User: The target is a DUF559 domain-containing protein from Patulibacter, possibly just one domain of it: MHRTASEFERQLLTLVREHGLPLPLVNEIVLGFEVDFLWPDAGLVVEADGERWHAGDDRRRRDRQRDAALVAAGLTVLRIGWHQLTETPLTLVEQLRARLLPSSGLRRA

The starting nanobody, numbered sequentially along its chain, is: DVQLQESGGGLVQAGGSLRLSCAASGSLLRFIFVGWWRQAPGKEREFVARITKRGATTLADSVKGRFTISIDSAENTLALQMNRLKPEDTAVYYCFALGSGMYWGQGTQVTVSS

Predicted structure:
């Protein structure tokens, strides 16, 4: 199995397209930090879990400070692992749908 | 680097209205979203409202139905229309813009007297 950031991105975007969800901005710079997926209208950030954990204590402290600012700005940060993407993809789609809300204002499809 | 300048704060009686404005030194439409936060004495800063370049808005439950957020792209200003103000709305209101950087205004005081 080839588990890279690019492959995670490709598979998540495929799920989003196949289920008619709004497309995210990908690798957008927010507060000087590259976020994996951003839906601005929904205020949702999605990050691939585990790709960022090799950093030292100074980077972790800066990441926590930026995450706090993003939450203070009203963004939701959701971390998604490979298991969610590959083993329970329909559950993930429903979690995304609930947060992204249909254009008709319905909370669920 | 953008500079944000709030205006429109002041003293108003309960039930009254105020309109806050935020002018930016660069285009507001370059940001992921822009919005307003407030901080009352002795309380944590709290989210009030945000709007995206596509016009999607989000308001805090405490202000829904009373506050309206908008961008005037021709004037490059962000506005917060505050109606039916309550003493609990008394706070310093901050304009906020989020993009590659984080930018805050200096804050404008809103005081709602009973």
């Amino acid at each position: 199995m080839h588990r890279t950031a690019s492959e995670f991105e490709r598979q998540l975007l495929t799920l989003v397209r196949e289920h008619g969800l709004p497309l995210p901005l990908v690798n957008e710079i927010v507060l000087g930090f590259e976020v994996d997926f951003l839906w601005p209208d929904a205020g949702l950030v999605v990050e691939a879990d585990g790709e960022r954990w090799h950093a030292g204590d100074d980077r972790r402290r800066r990441d926590r400070q930026r995450d706090a600012a993003l939450v203070a700005a009203g963004l939701t940060v959701l971390r998604i692992g490979w298991h969610q993407l590959t083993e329970t993809p329909l559950t993930l789609v429903e979690q995304l749908r609930a947060r992204l809300l249909p254009s008709s204002g319905l909370r669920r499809a | 680097d953008v500079q944000l300048q709030e205006s429109g704060g002041g003293l108003v009686q309960a039930g009254g209205s105020l309109r806050l404005s935020c002018a930016a030194s660069g285009s507001l439409l370059r940001f992921i979203f822009v919005g307003w936060w407030r901080q009352a004495p002795g309380k944590e800063r709290e989210f009030v409202a945000r709007i995206t370049k596509r016009g999607a808005t989000t308001l805090a439950d405490s202000v829904k139905g009373r506050f309206t957020i908008s961008i005037d792209s021709a004037e490059n200003t962000l506005a917060l229309q505050m109606n039916r103000l309550k003493p609990e709305d008394t706070a310093v209101y901050y304009c906020f813009a989020l993009g590659s950087g984080m930018y805050w205004g200096q804050g404008t005081q809103v005081t709602v007297s009973s």

Model: All structures and outcomes here are computed, so each verdict reflects a modelled interface rather than an experiment.

User: What does R54P+S100R do to the nanobody?

Model: It is predicted to be deleterious, so the starting sequence remains the working design. Originally, Arg54 in CDR2 forms a salt bridge with target Asp41, and Ser100 in CDR3 makes backbone hydrogen bonds to target Leu31 and Gly32. The variant cannot be placed reliably. Proline may constrain CDR2, or arginine may disturb the backbone pairing.

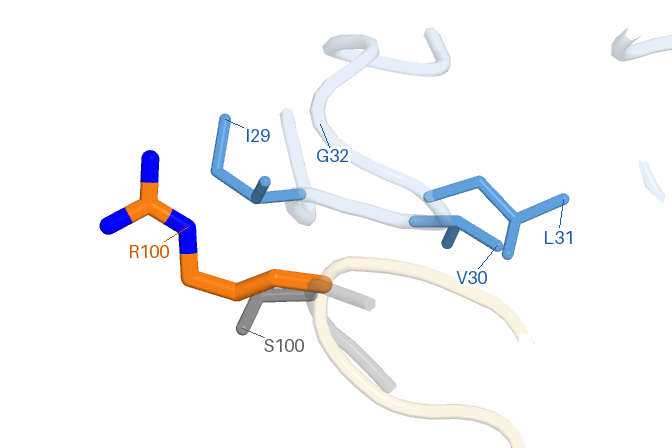
S100R near target Ile29 to Gly32, with the variant laid onto the earlier pose; old side chains are gray, new ones orange and target residues blue. In every panel, a dashed line is a polar contact in that particular model; a bond that most other predictions lack is treated as absent in the text.

User: What about R54T+T57Y?

Model: This pair is favored by the calculation and becomes the working design. Thr54 replaces the salt bridge with a hydrogen bond to target Asp41, so a short hydroxyl side chain can serve there. Also in CDR2, Thr57 had no persistent contact, whereas Tyr57 rests against Arg107 and Arg108 in the target's tail and makes a backbone hydrogen bond to Arg107. Either substitution could supply the gain.

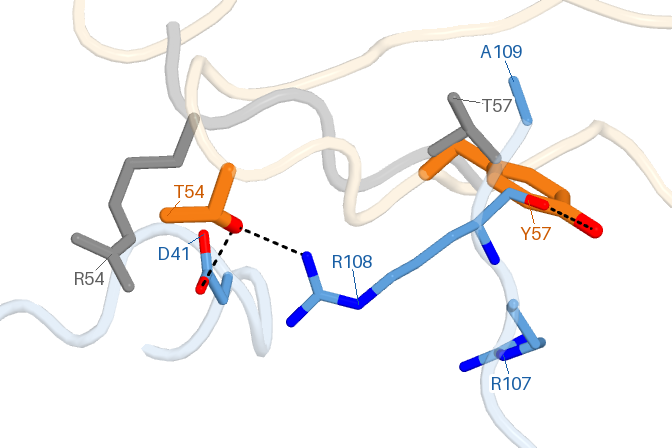
T57Y and R54T with target Asp41, Arg107, Arg108 and Ala109.

User: How does I32Y+G99I+M102I fare?

Model: It is expected to be a much weaker binder. Ile32 in CDR1 sits against a hydrophobic patch of target Val30, Leu38 and Pro40. In CDR3, Gly99 pairs its backbone with target Leu31, while Met102 touches Leu31 and Ala73. No dependable arrangement emerges for the variant. Tyrosine may crowd the patch, or branched isoleucine may distort CDR3.

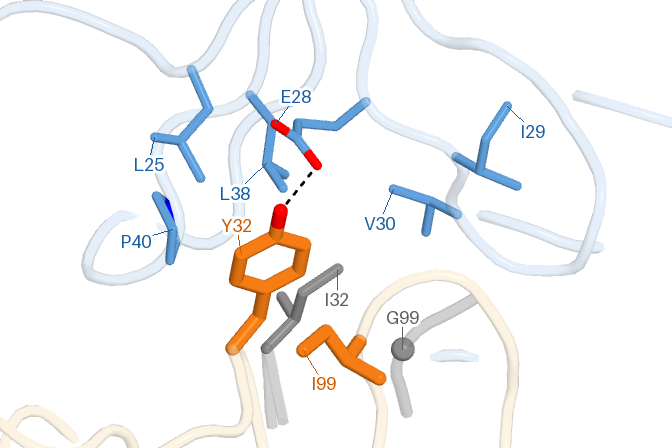
I32Y and G99I near target Ile29, Val30, Leu38 and Pro40.

User: And Y57S on its own?

Model: The substitution is predicted to be neutral, and the working design keeps Tyr57. Serine loses both the packing against target Arg107 and Arg108 and the backbone hydrogen bond. Those tail contacts therefore seem dispensable, which hints that Thr54 mattered more in the earlier gain.

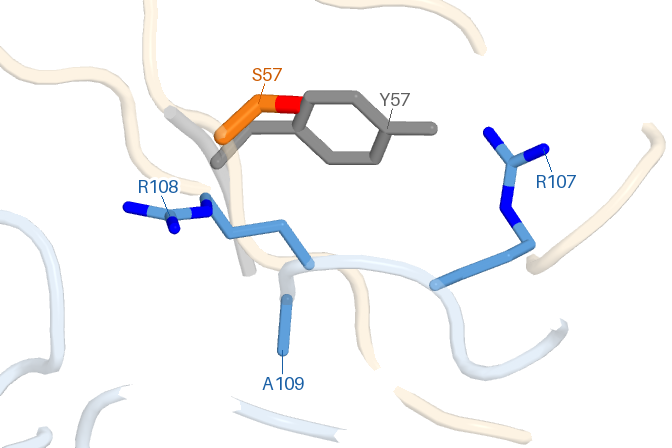
Y57S beside target Arg107, Arg108 and Ala109.

User: What happens with F33I+R50S?

Model: The calculation strongly disfavors it. Phe33 in CDR1 leans on target Leu75, and Arg50 in CDR2 hydrogen bonds to the backbone of neighboring Gly74. With both shortened, the binder's position becomes uncertain. Isoleucine lacks the broad aromatic face, and serine probably cannot reach that target loop.

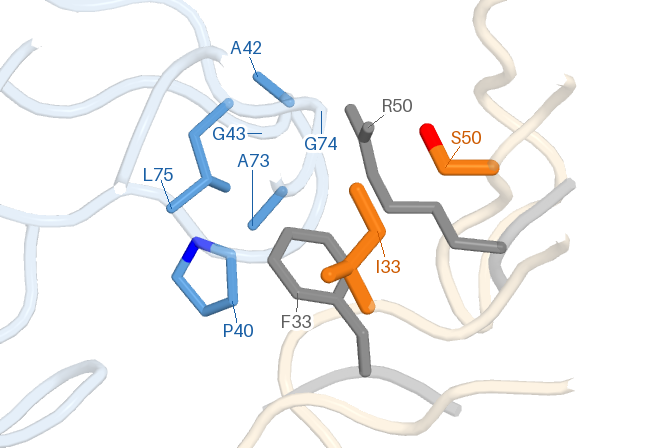
F33I and R50S near target Ala73, Gly74 and Leu75.

User: How about I51R+L98F?

Model: This is predicted to be very damaging. Leu98 in CDR3 nestles among target Val30, Leu31 and Ala73, while Ile51 in CDR2 has no regular contact with the target. The variant yields no trustworthy complex. A rigid ring may not fit leucine's space, although arginine could equally upset the nanobody's own packing beneath CDR2.

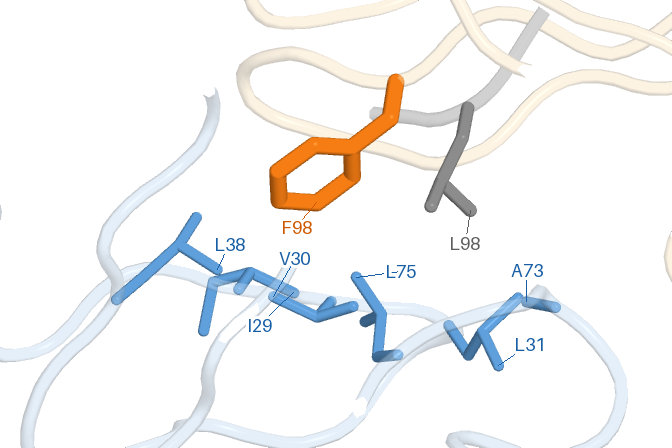
L98F among target Val30, Leu31, Ala73 and Leu75.

User: What is the prediction for F33W+R50N+S100W?

Model: A far weaker binder is expected. The binder's Phe33, Arg50 and Ser100 engage target Leu75, Gly74 and Gly32 respectively, and the variant has no convincing placement. The tryptophans add considerable bulk, while asparagine can donate hydrogen bonds but lacks arginine's reach. Any of the three could be responsible.

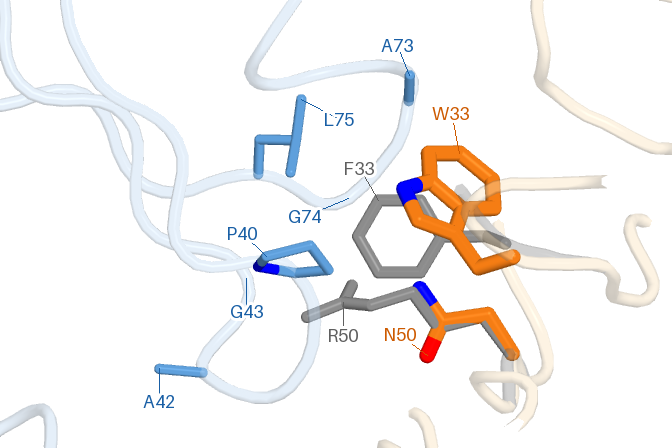
F33W and R50N near target Gly74 and Leu75, with the variant laid onto the earlier pose.

User: What about I32V+T54R+Y57T?

Model: It is heavily disfavored by the calculation, and its binding mode is unresolved. The design restores the starting CDR2, giving up the Thr54 hydrogen bond to target Asp41 and the tyrosine at the tail. It also trims the side chain facing target Val30, Leu38 and Pro40. Undoing the earlier gain plausibly contributes, so valine cannot be judged separately.

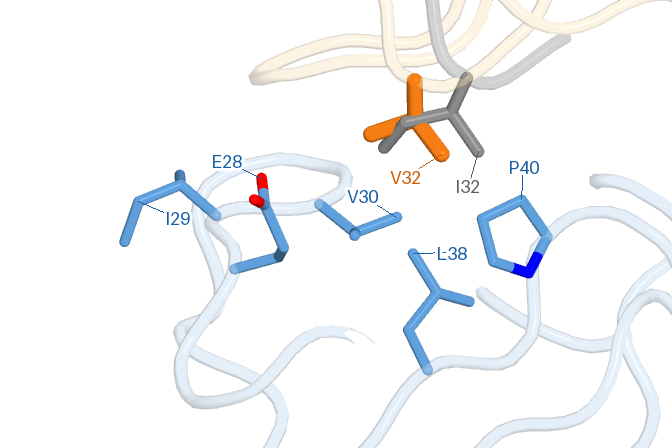
I32V near target Val30, Leu38 and Pro40.

User: And I32V+K53D+Y57T?

Model: This combination is predicted to be highly deleterious, again without a reliable pose. The hydrophobic contact at 32 and the tail contact at 57 change as before, but Thr54 stays. Lys53 in CDR2 has no lasting target contact, yet aspartate there puts negative charge on the loop facing target Asp41. Repulsion is one possible explanation.

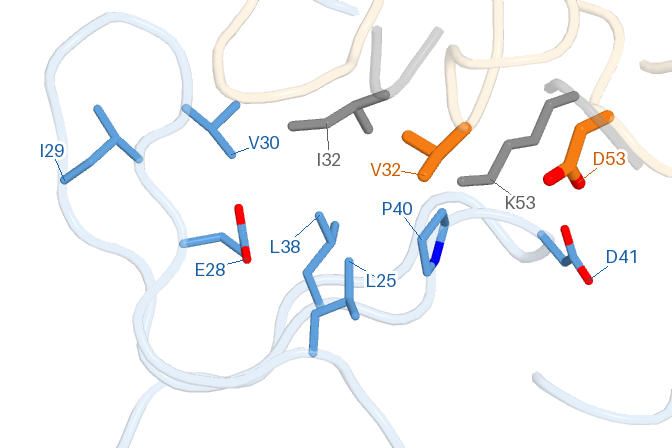
I32V and K53D near target Val30, Leu38, Pro40 and Asp41.

User: What does F33R do alone?

Model: It is predicted to be severely damaging. Phe33 offers a nonpolar ring to target Leu75, and with arginine the complex is no longer well defined. A charged, flexible side chain probably suits that hydrophobic contact poorly. This single substitution shows that the prediction is sensitive to position 33 itself.

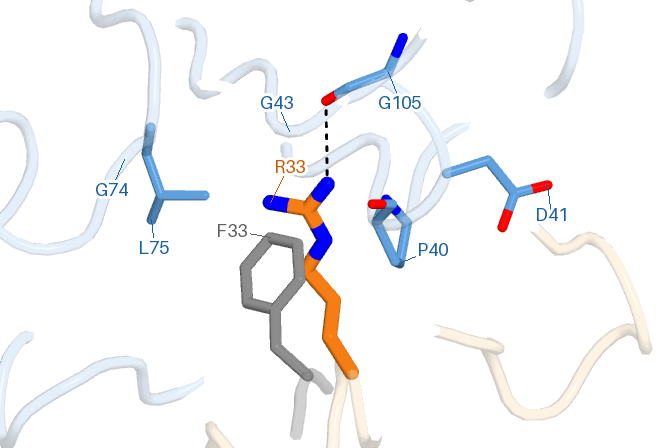
F33R near target Pro40, Gly74 and Leu75.

User: And T52N?

Model: The variant is expected to bind much more weakly. Thr52 in CDR2 both touches target Pro40 and hydrogen bonds to Asp41, at a short helix. Asparagine leaves the docking uncertain. Although also polar, it lacks threonine's methyl group and holds its donor farther out, so the fit probably depends on exact geometry.

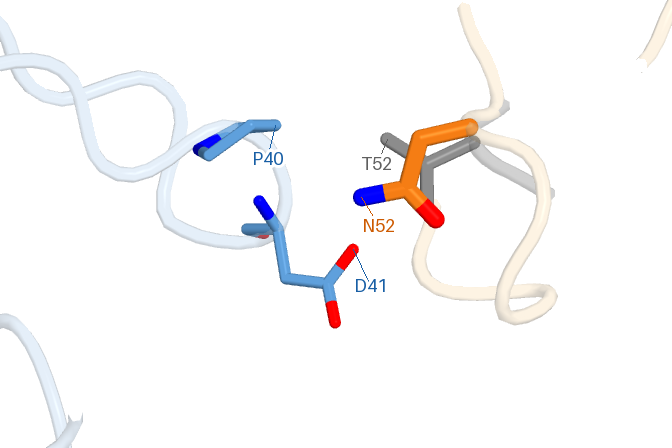
T52N beside target Pro40 and Asp41, with the variant laid onto the earlier pose.

User: How does T58V fare?

Model: It is predicted to be beneficial, and Val58 joins the working design. Neither threonine nor valine at this CDR2 position touches the target consistently, so the contacts do not explain the gain. Exchanging a hydroxyl for a methyl might help the nanobody's own local packing.

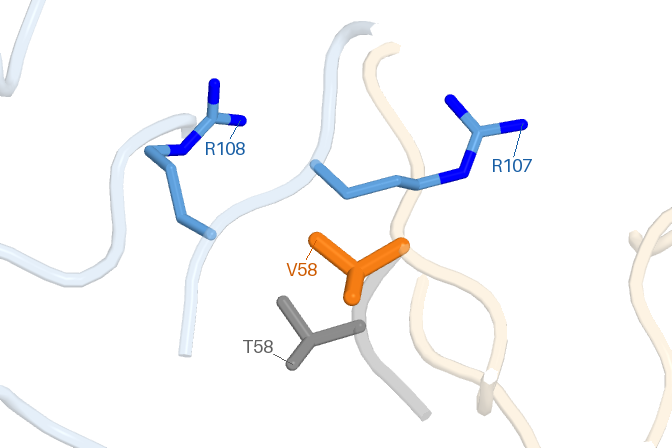
T58V with target Arg107 and Arg108.

User: What about T54D+M102K?

Model: The calculation disfavors this pair by a wide margin. Thr54 hydrogen bonds to target Asp41, and Met102 lies against target Leu31 and Ala73; the variant finds no clear position. Aspartate would set one carboxylate against another, and lysine brings charge to a nonpolar contact. Either could account for the loss.

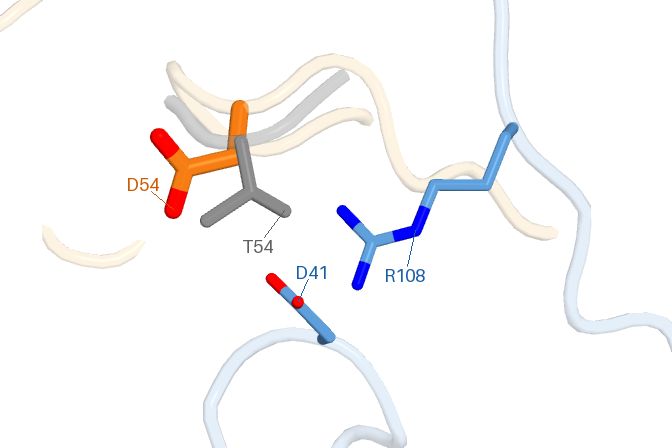
T54D near target Asp41 and Arg108.

User: What happens with I32M+L59P+L98I?

Model: It is expected to be a far weaker binder, with no credible pose. Ile32 covers target Val30, Leu38 and Pro40, while Leu98 meets Leu31, Ala73 and Leu75. Both replacements stay hydrophobic but change shape. Leu59 makes no sustained target contact, though proline could disrupt the backbone at the end of CDR2, so the cause remains open.

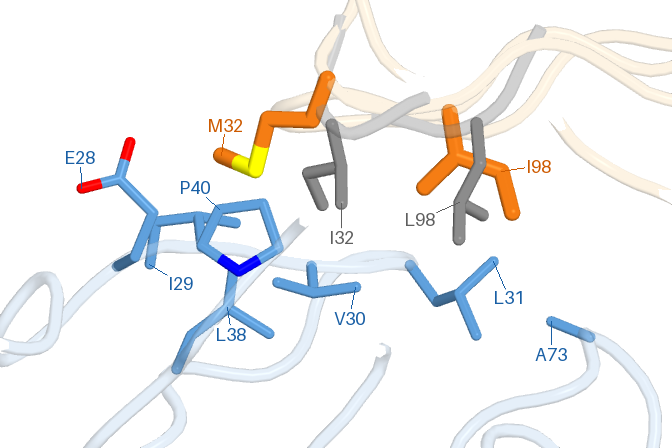
I32M and L98I near target Val30, Leu31, Leu38, Pro40 and Ala73.

User: And L59V+L98G+S100V?

Model: This is predicted to be strongly deleterious. Gly98 loses leucine's contacts with target Leu31, Ala73 and Leu75. Val100 only grazes target Ile29, without the backbone bonds to Leu31 and Gly32, and position 59 stays out of contact. Framework Trp37 and Phe47 now meet target Ala73 and Gly74, while Thr52 stops packing against Asp41. The nanobody seems to shift, with framework contacts failing to compensate for those CDR3 loses.

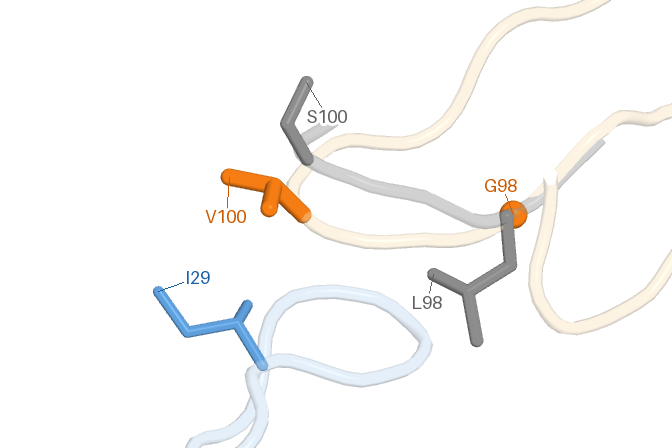
S100V and L98G with target Ile29, with the old binder laid onto the new pose.

User: How about I32V+A56T+G101F?

Model: It is predicted to be advantageous, and all three enter the working design. Val32 keeps target Leu38 and Pro40 but lets go of Val30. In CDR2, Thr56 retains alanine's contact with target Asp41 and also reaches Leu106. Phe101 in CDR3 only brushes target Leu31, as glycine did. The Leu106 contact may help, but no substitution is isolated. Valine at 32 is evidently acceptable in this setting.

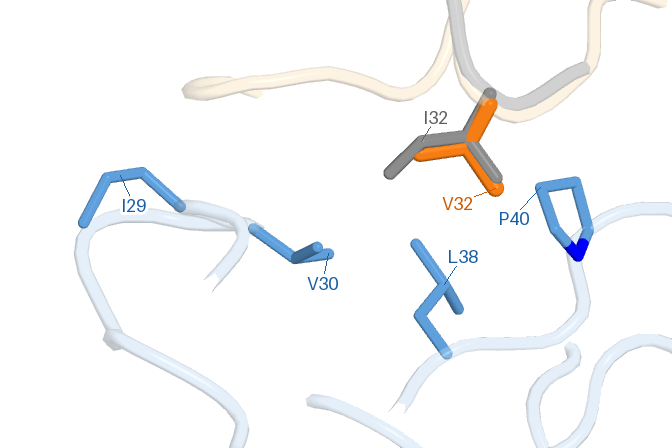
I32V beside target Val30, Leu38 and Pro40.

User: What does F101R do?

Model: It is predicted to be tolerated, with little change, so the working design keeps Phe101. Both side chains make only glancing contact with target Leu31. Since an aromatic and a charged residue fare alike, this position probably contributes little direct recognition.

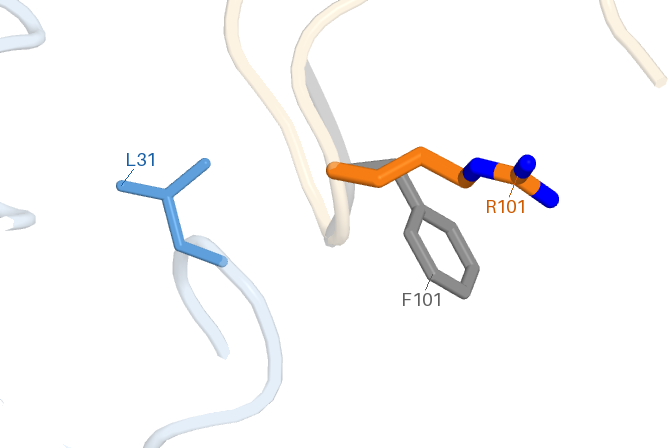
F101R near target Leu31.

User: Which design comes out best overall?

Model: The one carrying I32V+R54T+A56T+T57Y+T58V+G101F. It is expected to be a much stronger binder than the start, although confidence in its modelled interface is only moderate.

Its sequence is: DVQLQESGGGLVQAGGSLRLSCAASGSLLRFVFVGWWRQAPGKEREFVARITKTGTYVLADSVKGRFTISIDSAENTLALQMNRLKPEDTAVYYCFALGSFMYWGQGTQVTVSS

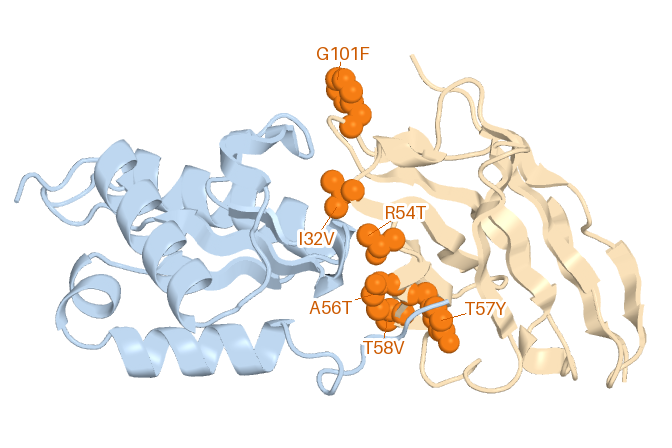
The final complex, with the target pale blue, the binder pale orange and side chains that differ from the start as orange spheres.

User: What does this target want from a binder?

Model: The predictions favor short hydroxyl side chains around target Asp41, with binder Thr52 and Thr54 supplying hydrogen bonds and Thr56 packing alongside. They also favor fitted hydrophobic contacts: Phe33 against target Leu75, a compact branched residue at 32 against Leu38 and Pro40, and Leu98 among Val30, Leu31, Ala73 and Leu75. Single substitutions support Phe33 and Thr52 most directly, along with Val58, which appears to help indirectly.

The best model also keeps binder Arg50 reaching the backbone of target Gly74, Met102 against Ala73, and small Gly99 and Ser100 pairing backbones with the Leu31 and Gly32 loop. Binder Gly55 and Tyr57 make backbone bonds to the target's tail, though position 57 accepts serine and 101 accepts arginine.

The calculations argue against arginine at 33 and asparagine at 52. Less certainly, because those substitutions came in groups, they discourage acidic residues near target Asp41, proline in CDR2, shortening Arg50, and reshaping positions 98 to 100.